Mutations in a minibinder against an SRPBCC family protein from Chitinophaga

A phenylalanine on a strand of the target, an SRPBCC family protein from Chitinophaga, is the landmark of this site, which also takes in neighbouring loops and helices. All structures and outcomes described here come from computation, and none from experiment.

Target sequence: MKTESLIKPEPLIVERTYPATPQKVWDAITDPDKMRVWYFDTKGFKVEKGTEFSFDCFCDETLFRHLCVVTEVVPQRKIAYTWRYEGFPGNSEVTWELFPENGGTRLKLTHTGLESFPQDHPSFVRSSFMGGWGDFLDRALPEFLQQAA

Starting binder, 70 residues: VKYEYSFKFVDEDGNVTTKTEDELPEELRELLLYGYYPFYFSENGYRSIGELIKDGKTYTVFLKRRRIPQ

Structure prediction before any mutation:
């Protein structure tokens, strides 16, 4: 007895603390020149509500063009943007939140709406998103922050 | 430990060409790996590393690194 519809829409949350100031972490996630080093090479990104931006990557032979619109900005503390794929149904939202803490910054990444993507496509399953965010937040970002001035 | 680097070149019309580092002239290989902004290597997918302009055409260049088992 199985039901193909098994999964319920739970947000994907990744939360990490970095020994870097909130300003350094904010710059890392909002400055396109820094973002291209550890995150994505964005086109058109600006820290301004309503900004449309995009970025591309390949998974195997498939080019995934991400189409995003900035939905919320609270300087130094929060930025959110929609996240969908050109040529695929579905839309989602990614929210970055920073919390100053003694000795560093706690960063919370929330990705909602993943269930709206084609669930029979291996690139859009929850574990694929969790793996990608994990690599960014457990390896790429901390390595970037450690070497950034 | 050795790594293999693979590149995808996407022209303005969306045509994709894929090359491993051994398929590139040494100068281009050095330019693409070390002449652009610092970037993080990816072993799970291709990440953009910038644009290449050649013969008046612009290519978006993507890089992937794969560890070669021994």

That phenylalanine, target Phe58, is initially surrounded by binder Lys8, Val10, Val16, Tyr46 and Phe62. All mutations are in the binder, and each variant is compared with its parent, the best design so far.

(1) p.Val16Ala/p.Arg47Tyr is predicted to weaken binding. In the parent, binder Val16 rests against target Phe58, while binder Arg47 hydrogen-bonds to the backbone of target Tyr39. The variant cannot be placed reliably. Alanine offers less nonpolar surface and tyrosine lacks arginine's flexible reach, so either could be responsible.

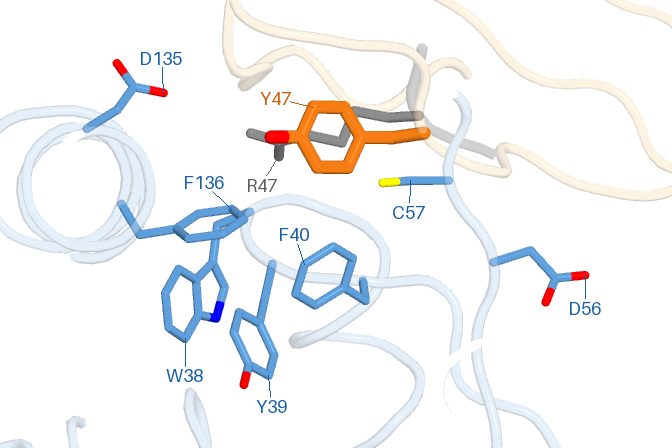
Close-up of p.Arg47Tyr near target Trp38, Tyr39 and Phe40, with the old side chain gray, the new one orange and target residues blue. The close-ups each come from a single predicted structure, whose polar contacts are dashed; the text goes by what most predictions agree on, which may be fewer bonds.

(2) p.Phe39Leu/p.Ile49Leu/p.Phe62Ala scores below the parent, and its binding mode is uncertain. Binder Phe39 and Ile49 only graze the target around Arg36, whereas binder Phe62, on strand 4, lies against target Asp56, Cys57 and Phe58. Losing that ring is the likeliest cause, though it is not isolated.

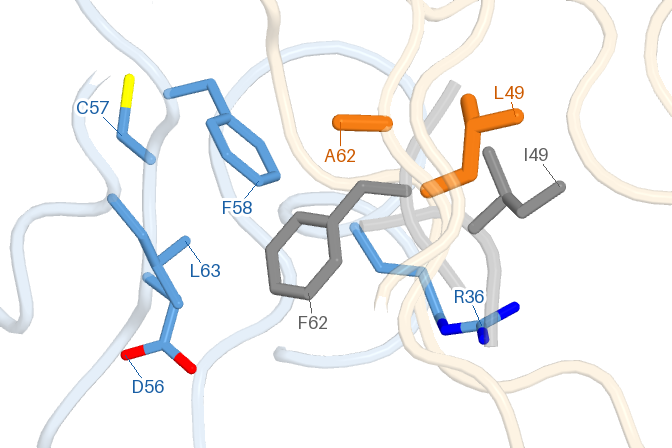
p.Phe62Ala and p.Ile49Leu with target Arg36, Asp56, Cys57 and Phe58.

(3) With p.Tyr46Leu, the modelled interface deteriorates, leaving no dependable pose. Binder Tyr46, on strand 3, meets target Phe58 through both packing and a backbone hydrogen bond. Leucine retains the backbone groups, which suggests that the flat aromatic side chain matters here.

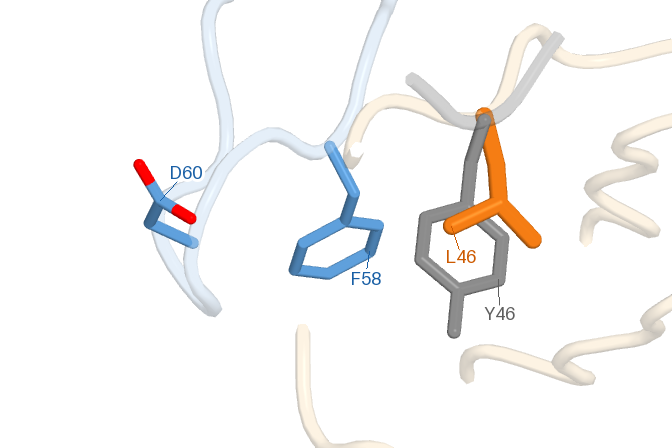
p.Tyr46Leu beside target Phe58 and Asp60.

(4) p.Asn44Gly is predicted to strengthen binding and becomes the parent. Neither residue at this loop position keeps contact with the target, but the pose shifts. Binder Glu51 gains a salt bridge to target Lys43, while binder Tyr46 loses its backbone bond to target Phe58. Glycine tolerates unusual backbone angles and may let the loop settle differently.

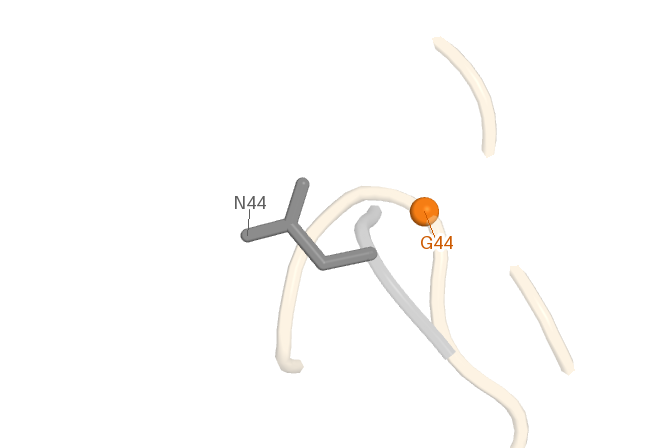
p.Asn44Gly, with the old binder laid onto the new pose and no target residue close enough to draw.

(5) p.Lys8Leu/p.Glu12Gln scores far below the parent and has no reliable placement. Binder Lys8, on strand 1, lies along target Phe58 and forms a salt bridge with target Glu61, which leucine cannot do. Binder Glu12 has a backbone hydrogen bond with target Arg65 that glutamine could keep, although its lost charge may also count.

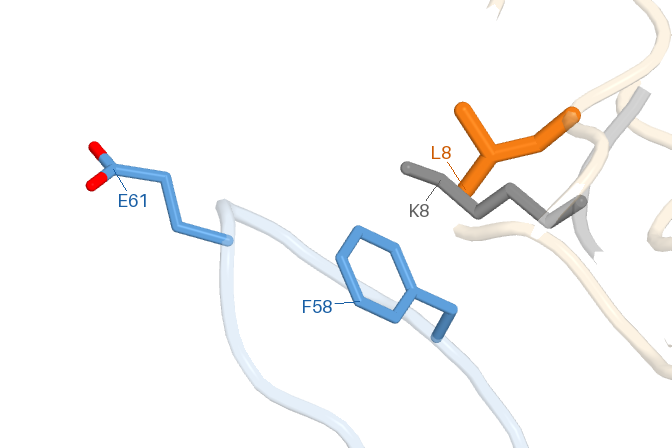
p.Lys8Leu with target Phe58 and Glu61.

(6) p.Glu43Pro is predicted to weaken binding greatly. Binder Glu43 is a loop residue with no persistent target partner, so contacts do not explain why the pose becomes uncertain. Proline restricts the backbone and removes an amide hydrogen, possibly distorting the loop.

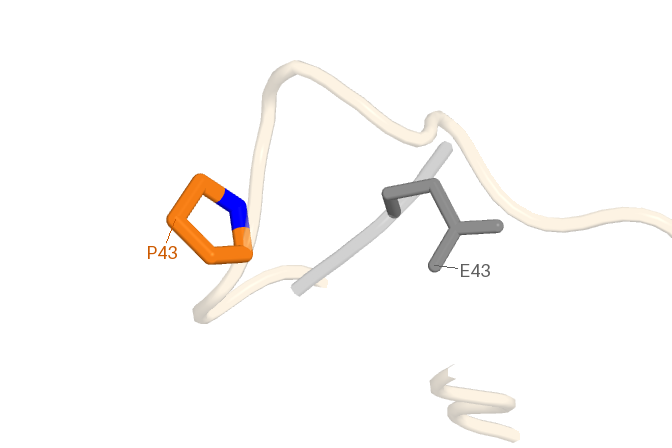
p.Glu43Pro laid onto the parent's pose, with no target residue near enough to draw.

(7) With p.Tyr40Ser/p.Arg47Leu, the modelled interface deteriorates sharply, and no clear pose emerges. In the parent, binder Tyr40 brushes target Arg139 and Glu143, and binder Arg47 hydrogen-bonds to the backbone of target Val37 and Tyr39. A leucine side chain cannot donate such bonds, and serine removes bulk beside the target helix. Both may contribute.

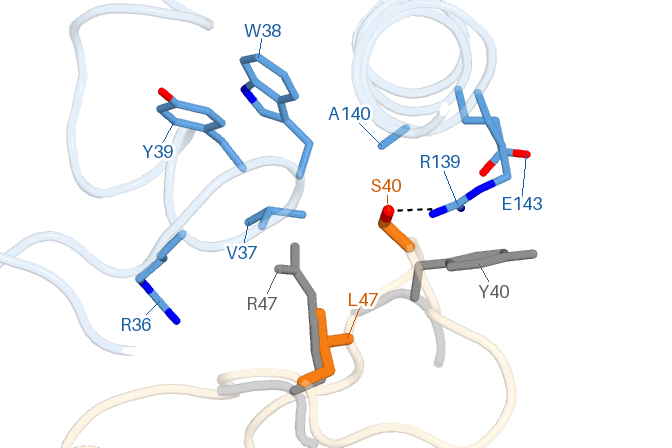
p.Tyr40Ser/p.Arg47Leu among target Val37, Tyr39, Arg139 and Glu143.

(8) p.Val10Ser scores below the parent, without a trustworthy pose. Binder Val10, on strand 1, belongs to the nonpolar cluster around target Phe58. A smaller, polar serine probably covers that ring less well.

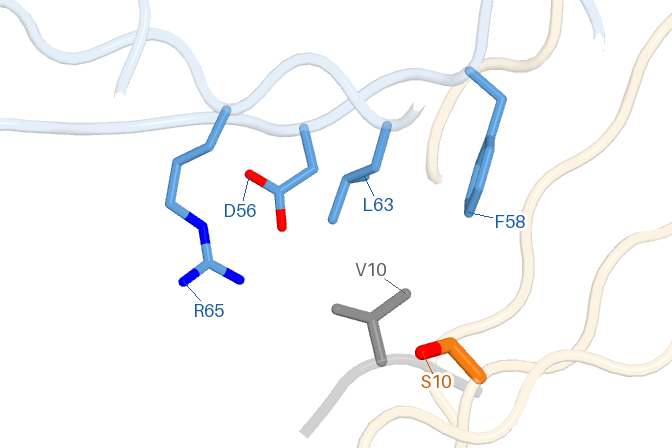
p.Val10Ser near target Asp56, Phe58, Leu63 and Arg65.

(9) p.Tyr36Ala/p.Tyr37Lys/p.Phe62Tyr is predicted to weaken binding markedly, and its placement is unresolved. In the parent's loop, Tyr36 has no lasting target contact and Tyr37 only skims target Arg36, while binder Phe62 presses on target Asp56 and Phe58. A lysine near that arginine, a hydroxyl in the packed cluster or reduced support for the loop could each be costly.

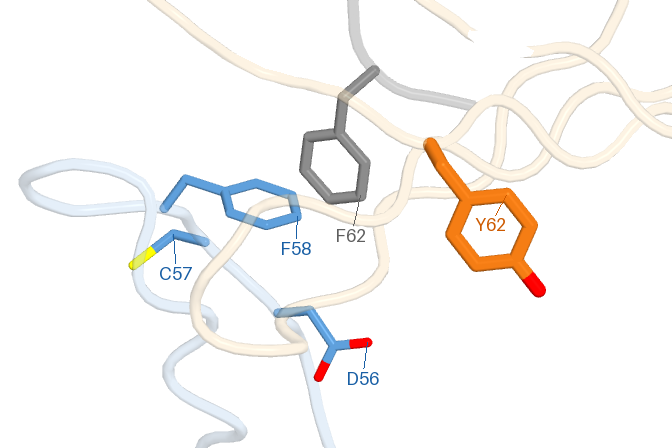
p.Phe62Tyr laid onto the parent's pose, with target Asp56, Cys57 and Phe58.

(10) p.Asp11Glu/p.Pro38Gly scores above the parent, and both mutations are carried forward. Binder position 11, on strand 1, goes from a glancing contact with target Arg65 to a backbone hydrogen bond with it. Binder Gly38 gives up proline's faint contact with target Val37. The gain may reflect the new bond, a freer loop or both.

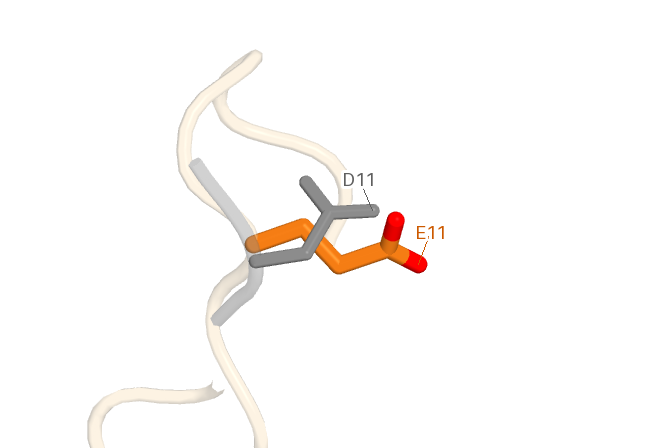
p.Asp11Glu, with no target residue close enough to draw.

(11) p.Tyr40Ile/p.Gly45Phe scores far below the parent and yields no convincing pose. In the parent's loop, Tyr40 leans on target Val37 and Glu143, and Gly45 has no stable target contact. A branched isoleucine and a ring in place of glycine both impose new steric demands, which this binder may be unable to accommodate.

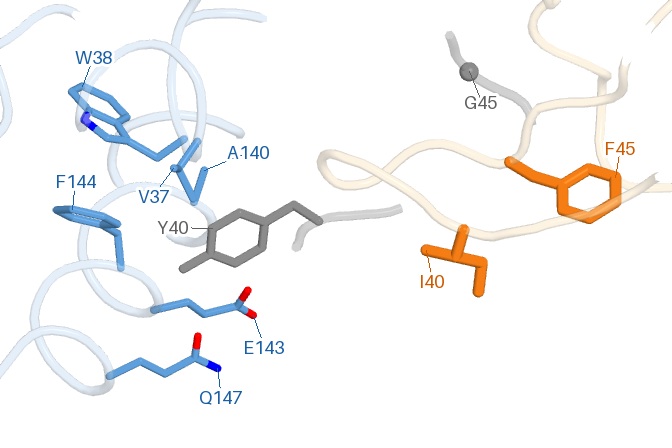
p.Tyr40Ile/p.Gly45Phe laid onto the parent's pose, near target Val37, Trp38, Glu143 and Phe144.

(12) With p.Lys8Arg/p.Glu12Leu/p.Arg47Thr, the modelled interface deteriorates severely, and the binder's position is uncertain. Binder position 8 keeps the charge that pairs with target Glu61 but changes shape, and position 12 loses its charge near target Arg65. Threonine would relieve binder Arg47's like-charge approach to target Arg139, yet is probably too short to keep its bond to the backbone of target Val37. These effects cannot be separated.

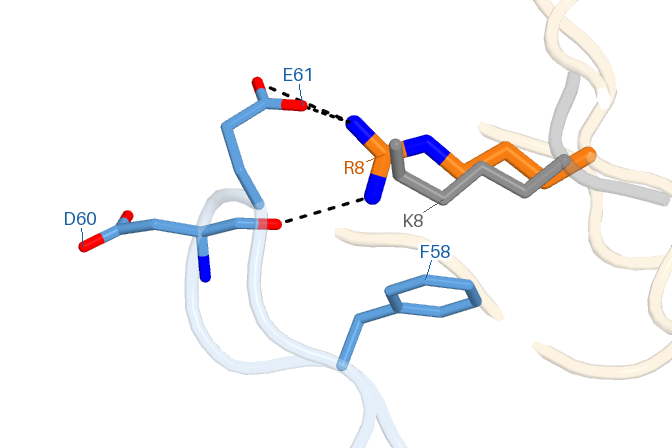
p.Lys8Arg with target Phe58, Asp60 and Glu61.

(13) p.Ser48Gly/p.Glu51His is predicted to weaken binding substantially, with no settled pose. On the parent's strand 3, Ser48 hydrogen-bonds to target Asp41 and Glu51 pairs with target Lys43. The mutations remove the hydroxyl and the negative charge behind these interactions, and glycine may also loosen the strand.

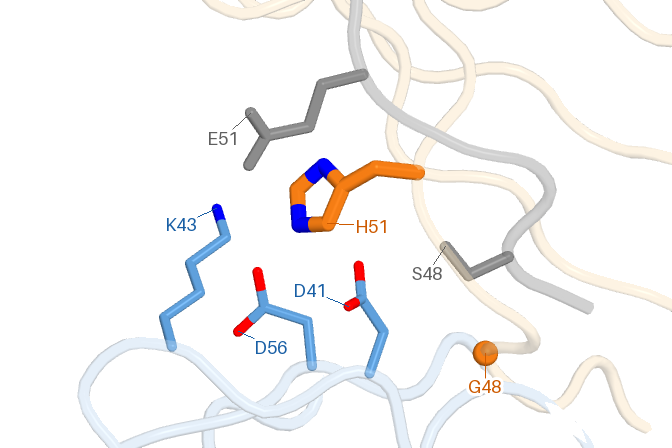
p.Ser48Gly/p.Glu51His with target Asp41, Lys43 and Asp56.

(14) p.Ser48Ala/p.Glu51Arg scores far below the parent and cannot be positioned with confidence. Alanine suits a strand better than glycine but still offers target Asp41 no hydroxyl, and arginine would set a positive charge beside target Lys43. Together with variant 13, this suggests that the polar pair matters, without showing which member matters more.

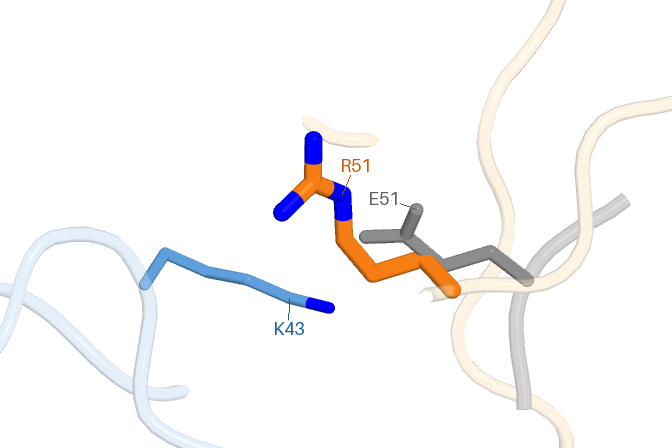
p.Glu51Arg laid onto the parent's pose, beside target Lys43.

(15) With p.Glu12Arg/p.Asp13Glu/p.Lys64His, the modelled interface deteriorates greatly, leaving the pose in doubt. Binder Glu12 and Asp13 sit in a loop by target Arg65, where another arginine could be repelled. Binder Lys64, on strand 4, forms a salt bridge with target Glu61 that a shorter, mostly neutral histidine is unlikely to maintain.

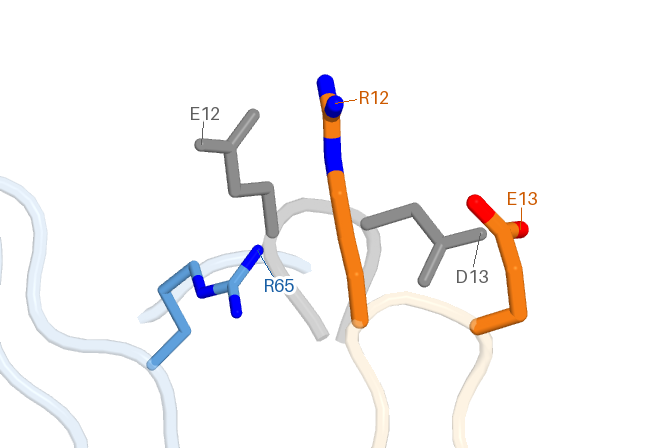
p.Glu12Arg and p.Asp13Glu near target Arg65.

(16) p.Tyr46Val/p.Phe62Arg is predicted to weaken binding sharply, and no reliable arrangement is found. Both of the parent's rings lie against target Phe58. Replacing them with a small branched residue and a charged one probably dismantles the aromatic cluster, consistent with variants 2 and 3.

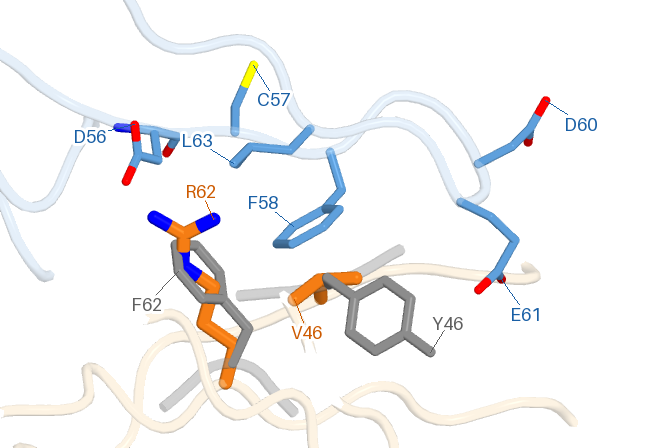
p.Tyr46Val/p.Phe62Arg laid onto the parent's pose, with target Asp56, Cys57, Phe58 and Asp60.

(17) With p.Tyr40Ile/p.Gly45Phe/p.Leu63Ala, the modelled interface improves greatly, and this variant becomes the parent. The pose shifts. Where binder Tyr40 meets target Val37 and Glu143, Ile40 also reaches target Trp38, Ala140 and Phe144 and makes a backbone-to-backbone hydrogen bond with target Val37. Binder Phe45, replacing an unengaged glycine, nestles against target Phe40, Cys57 and Phe136. Both side chains thus cover largely nonpolar surface. Binder Lys8, Gly38 and Phe41 gain hydrogen bonds with target Asp60, Gln147 and Arg139, respectively, while binder Glu11 and Glu12 lose theirs to target Arg65. Only p.Leu63Ala distinguishes this variant from variant 11, so it is decisive in this combination, yet binder position 63 has no steady target contact before or after. Trimming this strand 4 residue may make room within the binder for the loop to rearrange, though it is never tested alone.

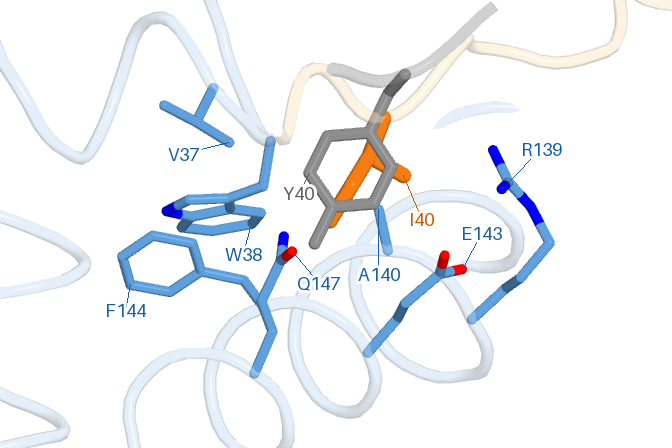
p.Tyr40Ile among target Val37, Trp38, Ala140, Glu143 and Phe144.

(18) p.Phe39Asn/p.Ile40Phe/p.Phe45Tyr scores far below the parent. Binder Phe40 lacks isoleucine's backbone bond to target Val37 and its packing against target Trp38 and Ala140, while binder Tyr45 retains only target Cys57. Binder Asn39 trades light contact with target Arg36 and Val37 for equally light contact with target Glu143 and Gln147. The larger side chain at 40 and the hydroxyl at 45 may fit the nonpolar patch poorly, but neither is isolated.

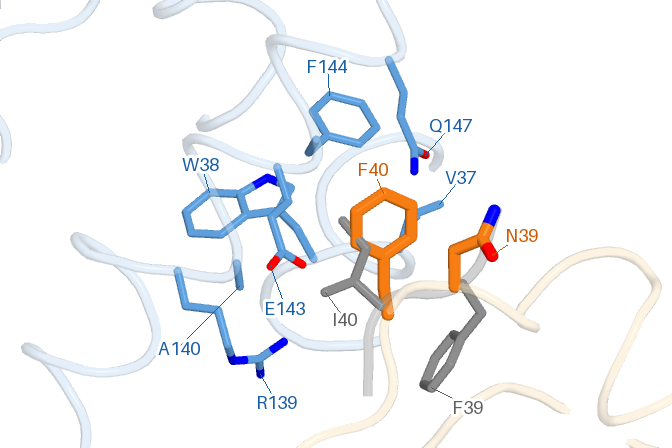
p.Ile40Phe and p.Phe39Asn with target Val37, Trp38, Glu143, Phe144 and Gln147.

(19) p.Phe39Asp is predicted to weaken binding, so the parent stands. Binder Phe39 only brushes target Arg36 and Val37, whereas aspartate forms a salt bridge with that arginine, and binder Ile49 gains a backbone hydrogen bond to it. However, binder Gly38 loses its bond to target Gln147, and binder Arg47 loses its bond and packing with target Tyr39. The new charge pair apparently does not repay these losses.

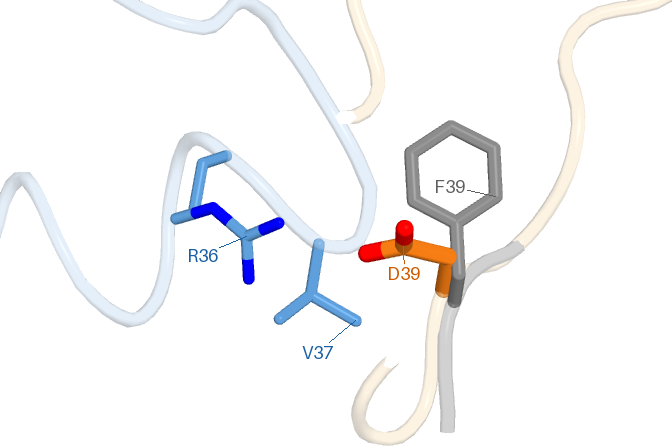
p.Phe39Asp beside target Arg36 and Val37.

The best design is variant 17, which scores far above the start and has a confidently predicted interface. It carries p.Asp11Glu/p.Pro38Gly/p.Tyr40Ile/p.Asn44Gly/p.Gly45Phe/p.Leu63Ala.

Final binder: VKYEYSFKFVEEDGNVTTKTEDELPEELRELLLYGYYGFIFSEGFYRSIGELIKDGKTYTVFAKRRRIPQ

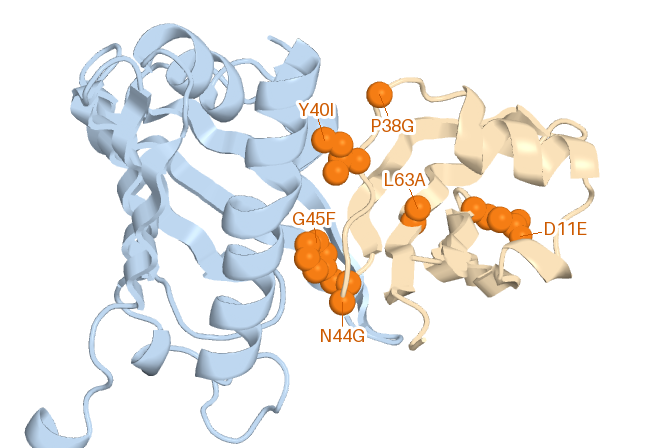
The whole final complex, with the target pale blue, the binder pale orange and side chains that differ from the start as orange spheres.

The predictions favor a binder that covers two nonpolar areas of this target. Around target Phe58, they favor binder aromatics at 46 and 62, valines at 10 and 16, and a lysine at 8 that also pairs with target Glu61. Toward the target helices, they favor a branched aliphatic residue at binder position 40 and phenylalanine at 45, but only when alanine replaces binder Leu63. The loop carrying this pair scores better with glycine at 44, and possibly at 38.

The favored polar contacts join binder Arg47 to the target backbone at Arg36, Val37 and Tyr39, and the hydroxyl of binder Ser48 to target Asp41. Binder Glu43 also pairs with target Arg139 in the final model. The predictions disfavor smaller or more polar side chains around target Phe58, proline at binder position 43 and aspartate at 39, despite its salt bridge. On the weaker evidence of combined mutations, they also disfavor replacing binder Arg47 or Ser48, enlarging binder Ile40 and Phe45, and placing positive charge opposite target Lys43 or Arg65.